Designing a minibinder against a TetR family protein

The target is the TetR family transcriptional regulator C-terminal domain-containing protein from Brachybacterium.

Target sequence: MKALAAEADVPPSSMLYTMPSHAVARDRALEAIAPAIHQRISGLPAEPPAEGPERARMLLEALLALGAERRLEASVLQVLSASALTEPGLQPIWREVDGTIRDVCAQALRAQSVRGDLVALDHLHTVMAGLTAQLMNRGEGRSSRWADAVLERELAR

Starting binder sequence: SLKEIREVLEKVQKTVDEGGERIEALGNPRITMLFGYAAFLLFDELKQILQRSEAAGTPEAAKEAAREMKEALERFKRKYEELLKMN

Here is the predicted structure of the unmutated complex.
């Protein structure tokens, strides 16, 4: 009785969520998502191609979770999306990530001489969000050629 | 034991805090993101180990939990070393 009562006073599993390291580590990862996307986009070759469908493809492919390393990045995005549903304090981080993705979509449209078309931007942004989610749902080790095919169809429109 | 569990938790906190500072100082957002995700997965695994141990409620379960937690921390340390090499 005394031993059980003493152990029940401060259960170790409850201590995990009060540890500063837990909150700092999660928030550090989530806050790094948008800068990591920006870093990847900024690291793309500026020329060639500077414009056209090939430039648009390069930009959009940089967003997709193709290959093992990028699946890890998509996993962090999935954690953010799920956490933001239950933690309003994470909404600003989610909006920053979502806005970064949308900005890359806008860049891709501009590469195809499409400017000021908010419906086209909403459409592309939605397609890219869906592709990312479906790549996660299909899991590691599955072919991503279906995602390439969807992207090619979007770029041919 | 409970003492061993608390000692591992202290080591986890120290490892994650010091590692996070070192990783962030590298100035590479991708590596920072991956470190934080690895740490998140570590904490999630530790939670699951501890919840199972507490549900069992035996001294044997607590000793096994401490062992499992030490192994999880070692896997995290190997991942941390890999991230440092990616820079």
């Amino acid at each position: 009785m005394k031993a059980l009562a003493a152990e029940a006073d401060v259960p170790p599993s409850s201590m995990l969520y009060t540890m500063p390291s837990h909150a700092v580590a999660r928030d550090r990862a989530l806050e790094a998502i948008a800068p990591a996307i920006h870093q990847r986009i900024s690291g793309l070759p500026a020329e060639p191609p500077a414009e056209g469908p090939e430039r648009a493809r390069m930009l959009l492919e940089a967003l997709l979770a193709l290959g093992a390393e990028r699946r890890l990045e998509a996993s962090v995005l999935q954690v953010l999306s799920a956490s933001a549903l239950t933690e309003p304090g994470l909404q600003p981080i989610w909006r920053e990530v979502d806005g970064t993705i949308r900005d890359v979509c806008a860049q891709a449209l501009r590469a195809q001489s499409v400017r000021g078309d908010l419906v086209a931007l909403d459409h592309l942004h939605t397609v890219m969000a869906g592709l990312t989610a479906q790549l996660m749902n299909r899991g590691e080790g599955r072919s991503s050629r279906w995602a390439d095919a969807v992207l090619e169809r979007e770029l041919a429109r | 034991s409970l003492k061993e569990i608390r000692e591992v938790l202290e080591k986890v906190q120290k490892t994650v805090d010091e590692g996070g500072e070192r990783i962030e100082a590298l100035g590479n957002p991708r590596i920072t993101m991956l470190f934080g995700y690895a740490a998140f997965l570590l904490f999630d695994e530790l939670k699951q180990i501890l919840q199972r141990s507490e549900a069992a409620g035996t001294p044997e379960a607590a000793k096994e939990a401490a062992r499992e937690m030490k192994e999880a921390l070692e896997r995290f340390k190997r991942k941390y070393e890999e991230l440092l090499k990616m820079n």

Every structure and every effect on binding here is a computational prediction about the interface, not a measurement.

What does A66V do, given that the binder's Ala66, in helix 3, has no steady contact with the target? The replacement is predicted to be harmless. Valine makes no lasting contact either, and the starting design remains the parent sequence, the best so far, on which each variant is built.

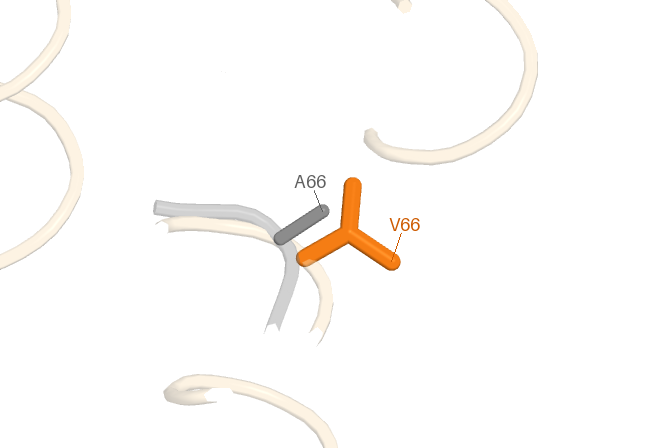
A66V is shown with the old side chain gray and the new one orange; target residues, blue in close-ups, are too distant to appear here. Only one of the repeated predictions is pictured each time, with dashes for its possible hydrogen bonds; the text follows the consensus of the predictions, so the two can differ.

Does Q51L matter, where Gln51 in binder helix 2 only grazes the target's Ser13? The predicted effect is neutral. Leucine rests against Ser13, but a small polar residue probably offers it little surface to bury.

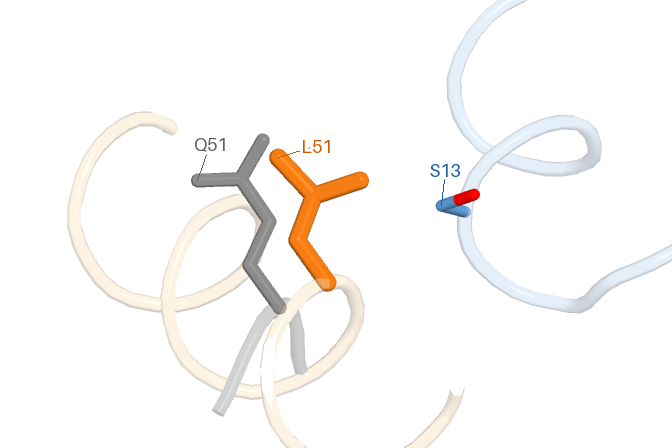
Q51L is shown beside the target's Ser13.

What about P29F, when the binder's Pro29 lies against the target's Pro35, Ala36 and Gln39? Predicted binding hardly moves. Phenylalanine keeps those partners and adds a backbone hydrogen bond to Gln39, while helix 1 loses contacts with target Ser21, perhaps cancelling the gain.

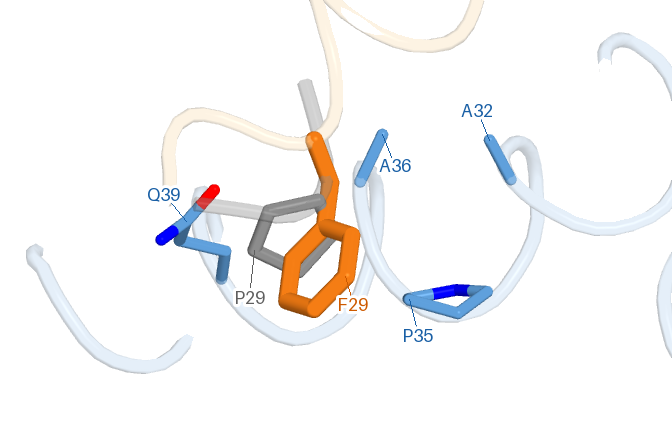
P29F is shown with the target's Ala32, Pro35, Ala36 and Gln39.

How does L9V+E54D fare, shortening the binder's Leu9, which touches target Leu16, and Glu54, which hydrogen-bonds to target Ser13? The pair is predicted to be harmless. Valine meets target Met19 instead, and aspartate touches target Pro11 while keeping a bond to Ser13, which may be compensation enough.

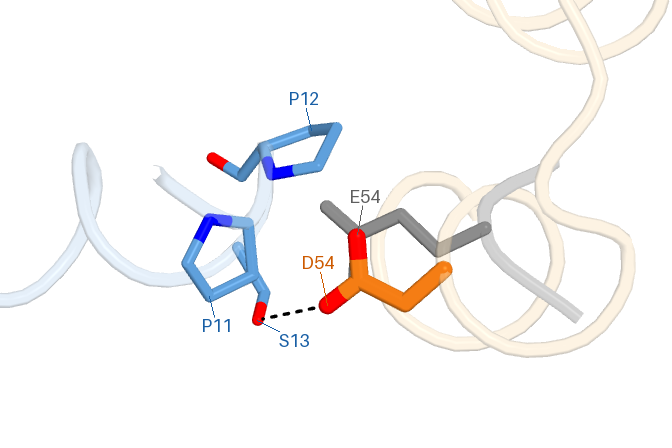
E54D is shown with the target's Pro11, Pro12 and Ser13.

What follows from G36E+F40D, where the binder's Gly36 brushes target Ala25 and Ala29, and its Phe40 rests on target Val79? The modelled interface deteriorates sharply, and the parent sequence stays. The binder can no longer be placed reliably, so there are no new contacts to read. Burying carboxylates against nonpolar side chains is a likely cost, though neither replacement can be blamed alone.

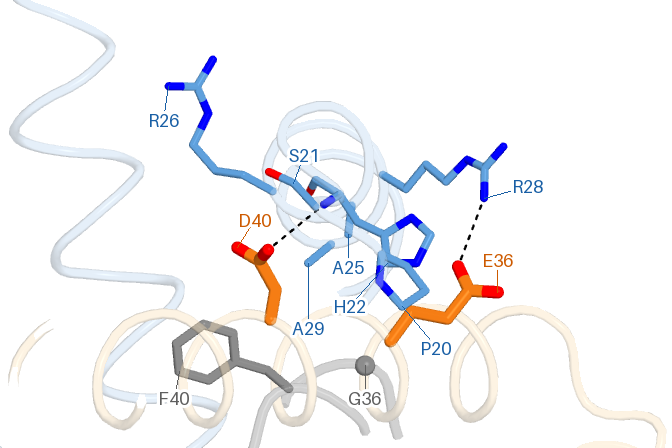
G36E+F40D is shown with target residues including Ala25, Arg26, Arg28 and Ala29.

How much does length count in E24D, given the salt bridge from binder Glu24 to target Arg28? Predicted binding is about the same. Aspartate retains the bridge and lies against the arginine, so either acid seems able to reach.

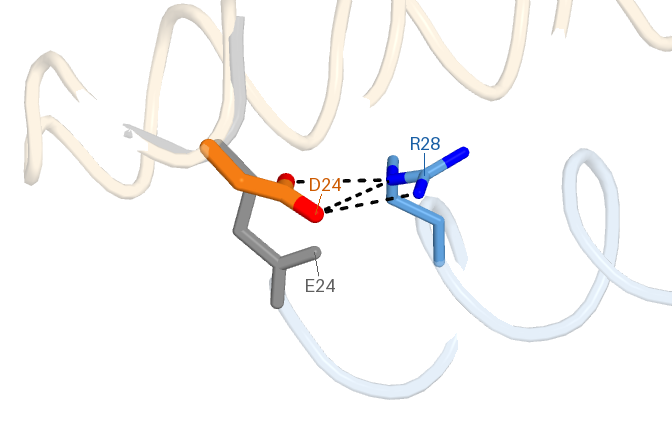
E24D is shown beside the target's Arg28.

What happens with Q13E, where the binder's Gln13 touches target Met19 and Ser21 and makes a backbone hydrogen bond to the serine? This replacement is predicted to improve binding, and the variant becomes the parent sequence. Glutamate adds contact with target Pro20 and hydrogen-bonds to both the backbone and side chain of Ser21. A carboxylate is a strong acceptor, which in this setting may outweigh the loss of binder Asp17's bond to Ser21 and of binder Glu24's salt bridge.

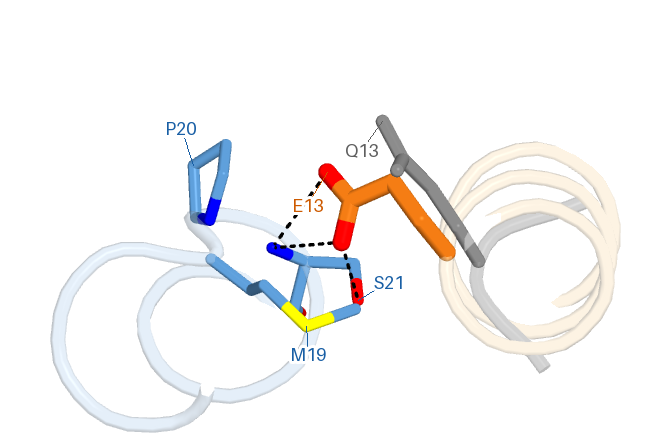
Q13E is shown with the target's Met19, Pro20 and Ser21.

And if E13W puts a large aromatic ring in place of that glutamate, with its bonds to target Ser21? The predicted effect is negative, so Glu13 stays. Tryptophan still touches target Met19 and Ser21 but forms neither hydrogen bond, and binder Val16 loses contact with the serine. Bulk appears to suit this spot poorly.

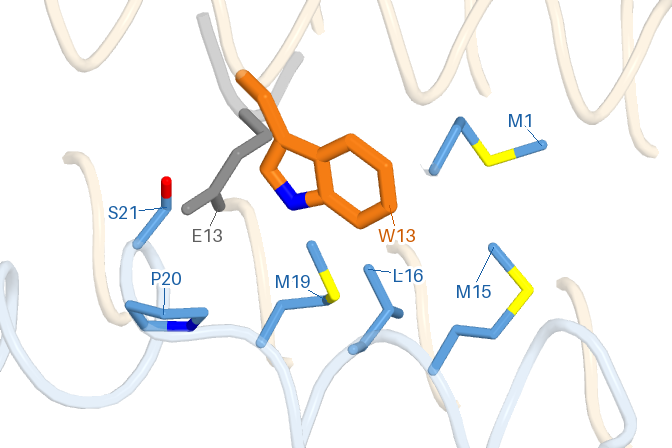
E13W is shown with target residues including Met19, Pro20 and Ser21.

What does a charge do in L50E, where the binder's Leu50 sits against target Pro12, Ser13 and Leu16? It is predicted to be harmless. Glutamate keeps the same neighbours, plausibly through its methylene groups. Binder Glu54 loses its bonds to Ser13, while helix 1 gains contact with target Pro12 and Met15.

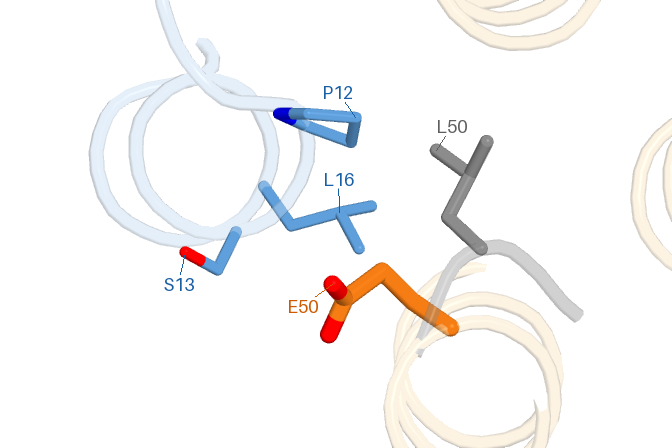
L50E is shown with the target's Pro12, Ser13 and Leu16.

What should we expect of M33R+G36Y, when binder Met33 touches target Ala29, Ala32, Ile33 and Glu73, and binder Gly36 scarcely reaches target Ala25 and Ala29? The modelled interface improves greatly, and both replacements join Glu13 in the parent sequence. The binder shifts, setting Arg33 against target Ala32 and Ala36, and Tyr36 across target Val24, Ala25, Arg28 and Ala29. Binder Glu24 also regains its salt bridge. The ring plausibly fills space that glycine leaves over the small alanines, but the credit belongs to the pair.

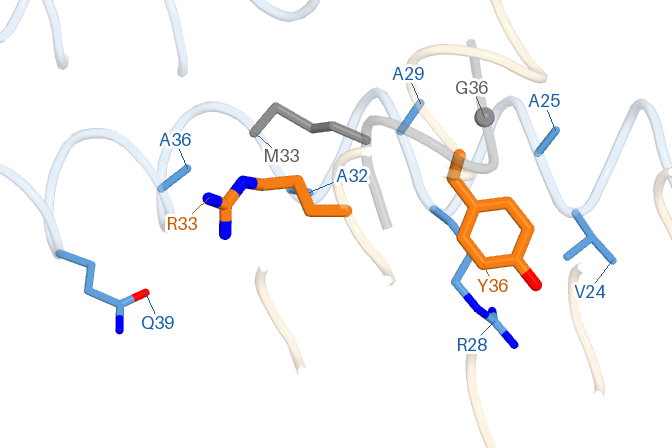
M33R+G36Y is shown with target residues including Val24, Ala25, Arg28, Ala29, Ala32 and Ala36.

Where does R33E+Y36I lead, replacing both that arginine on target Ala32 and Ala36 and that tyrosine spanning target Val24 to Ala29? It is predicted to impair binding and is not kept. Glutamate only skims Ala36, isoleucine holds just target Arg28 and Ala29, and binder Tyr37 loses a hydrogen bond to target Glu73. Thinner coverage of the target helix may be responsible, despite a new salt bridge from binder Lys47 to target Glu87.

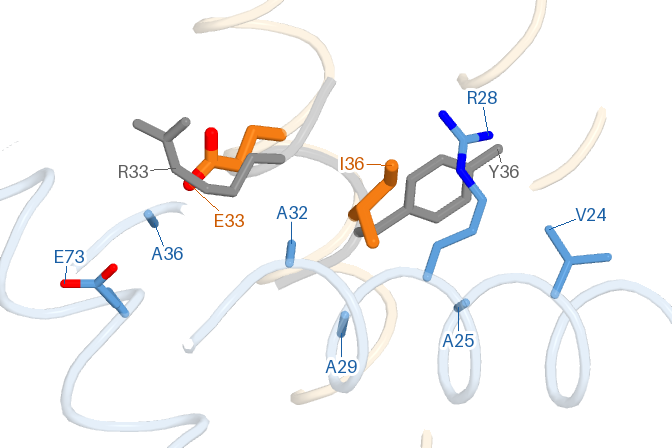
R33E+Y36I is shown with target residues including Arg28, Ala29, Ala36 and Glu73.

Does E13D change anything, with binder Glu13 hydrogen-bonded to the backbone and side chain of target Ser21? The predicted effect is neutral. Aspartate makes both bonds and touches target Met19, suggesting that the shorter acid can do the same job.

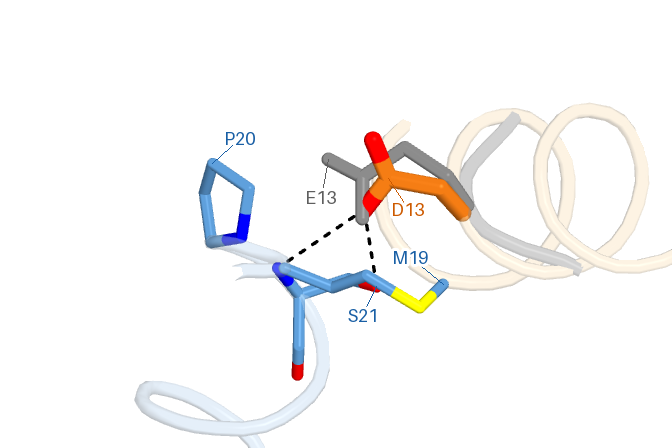
E13D is shown with the target's Met19, Pro20 and Ser21.

What comes of F43M+L46F, where binder Phe43 contacts target Met19, Ser21, His22 and Ala25, and binder Leu46 contacts target Leu16? The modelled interface holds roughly level. Methionine keeps only Ser21 and His22, and the new phenylalanine hardly meets Leu16. The contacts do not explain why these losses cost so little.

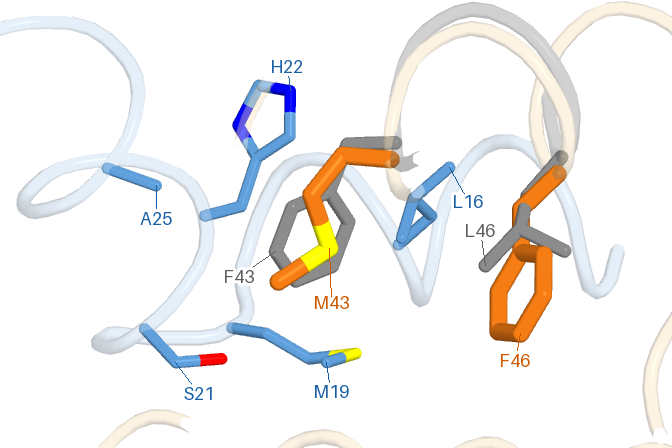
F43M+L46F is shown with the target's Leu16, Met19, Ser21, His22 and Ala25.

What if V16G removes the side chain that binder Val16 lays against target Ser21? The removal is predicted to be harmless. Glycine all but loses the contact, so this packing probably contributes little.

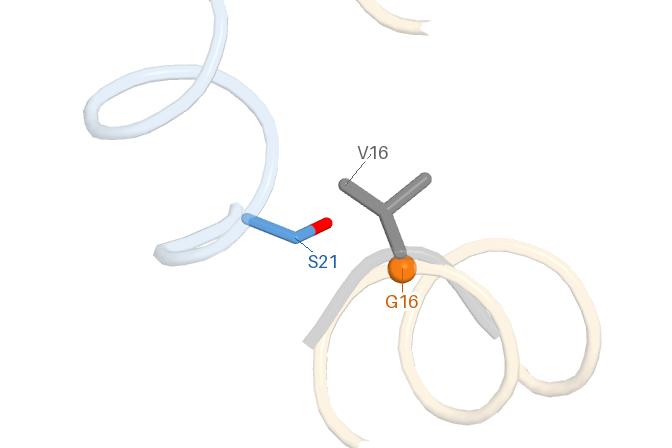
V16G is shown beside the target's Ser21.

How does different branching play out in L41I, with binder Leu41 against target Leu72, Ser75 and Val76? Predicted binding is essentially unchanged. Isoleucine gives up Leu72 but keeps the others, apparently enough for this largely nonpolar patch.

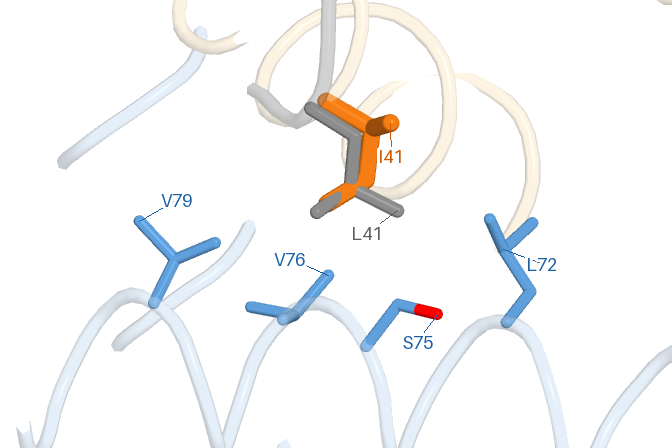
L41I is shown with the target's Leu72, Ser75, Val76 and Val79.

What would E13K+R33L do, given binder Glu13's bonds to target Ser21 and binder Arg33's place on target Ala32 and Ala36? It is predicted to be very harmful, and the parent sequence stands. The binder moves, with lysine touching only target Met19 and leucine settling on target Ala29, Ile33 and Val76. Binder Tyr36 also leaves target Val24. Lysine's side chain cannot accept hydrogen bonds, which may contribute, but either replacement could drive the shift.

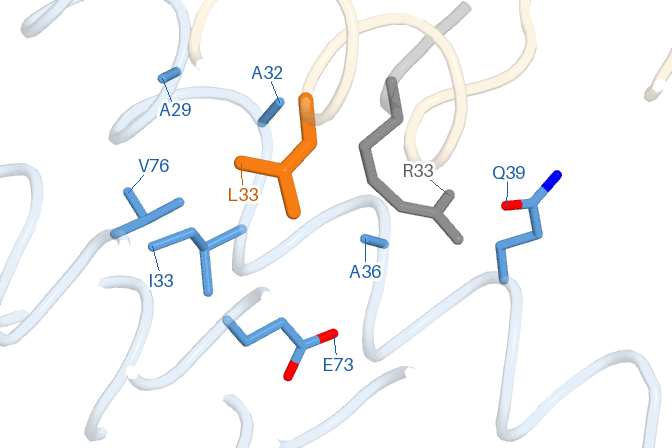
R33L is shown with target residues including Ala29, Ala32, Ile33, Ala36 and Val76.

How about E13Q+D44H, which changes the binder's glutamate bonded to target Ser21 and its Asp44 resting on target Val79? The predicted effect is neutral. Histidine keeps the Val79 contact, while glutamine touches target Met19 and Ser21 without the hydrogen bonds. Those bonds may matter less in this parent sequence, or histidine may compensate; the contacts do not settle it.

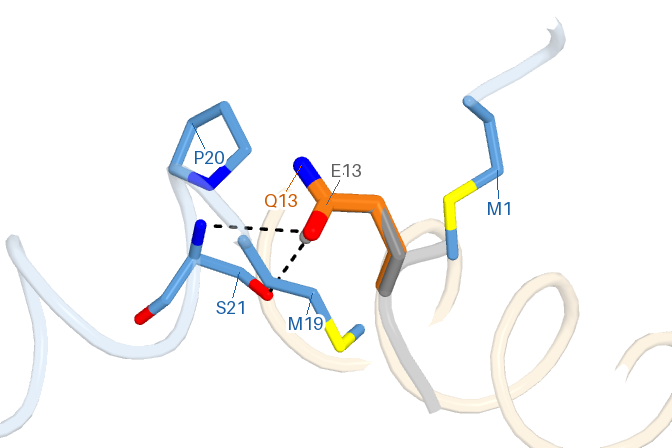
E13Q is shown with the target's Met1, Met19, Pro20 and Ser21.

Does N28S+D44N make a difference, when the binder's loop residue Asn28 has no stable target partner and its Asp44 lies on target Val79? This variant is predicted to be harmless. Serine finds no steady partner either, and asparagine stays on Val79, so the charge at position 44 seems dispensable.

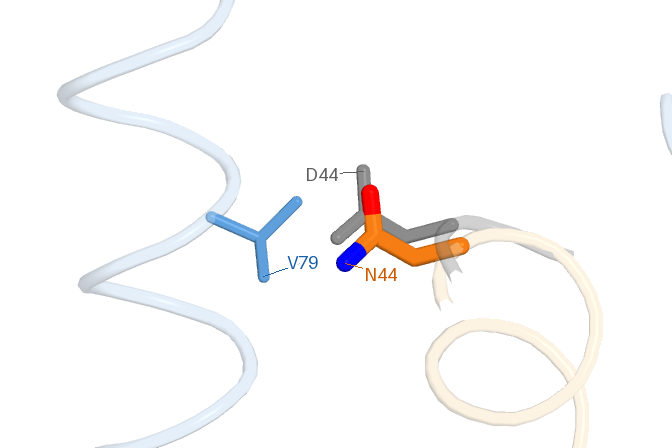
D44N is shown beside the target's Val79.

The best design overall carries Q13E+M33R+G36Y, and its confidently modelled interface is predicted to be far better than that of the start.

Final binder sequence: SLKEIREVLEKVEKTVDEGGERIEALGNPRITRLFYYAAFLLFDELKQILQRSEAAGTPEAAKEAAREMKEALERFKRKYEELLKMN

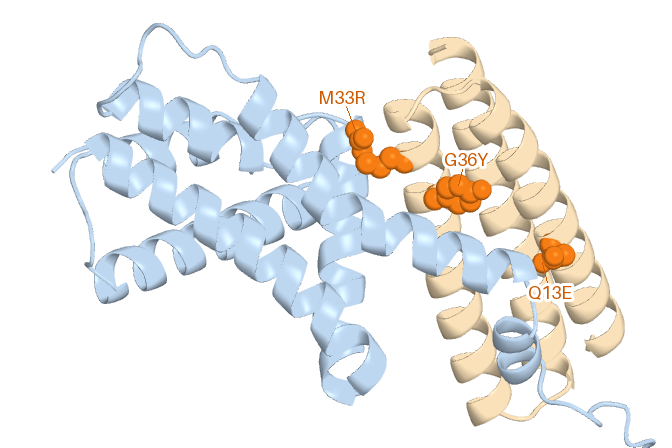
The whole final complex is shown with the target pale blue, the binder pale orange and the side chains changed by Q13E+M33R+G36Y as orange spheres.

What, then, does this target want from a binder? The predictions favor broad coverage of its alanine-rich helix from Val24 to Ala36, supplied here by binder Arg33 and Tyr36 together. Beside them, binder Tyr37, Phe40 and Leu41 cover a mostly nonpolar surface that includes target Leu72, Val76 and Val79. Polar contacts complete the modelled interface: an acid at binder position 13, either glutamate or aspartate, hydrogen-bonds to target Ser21, although glutamine is tolerated alongside D44H. Binder Glu24 and Arg30 pair with target Arg28 and Glu69, respectively.

The predictions tolerate the replacements tried at binder positions such as 16, 41, 44, 50 and 51. They disfavor tryptophan at 13 and, as pairs, lysine at 13 with leucine at 33, glutamate at 33 with isoleucine at 36, and acids at 36 and 40, where the best design presents aromatic rings.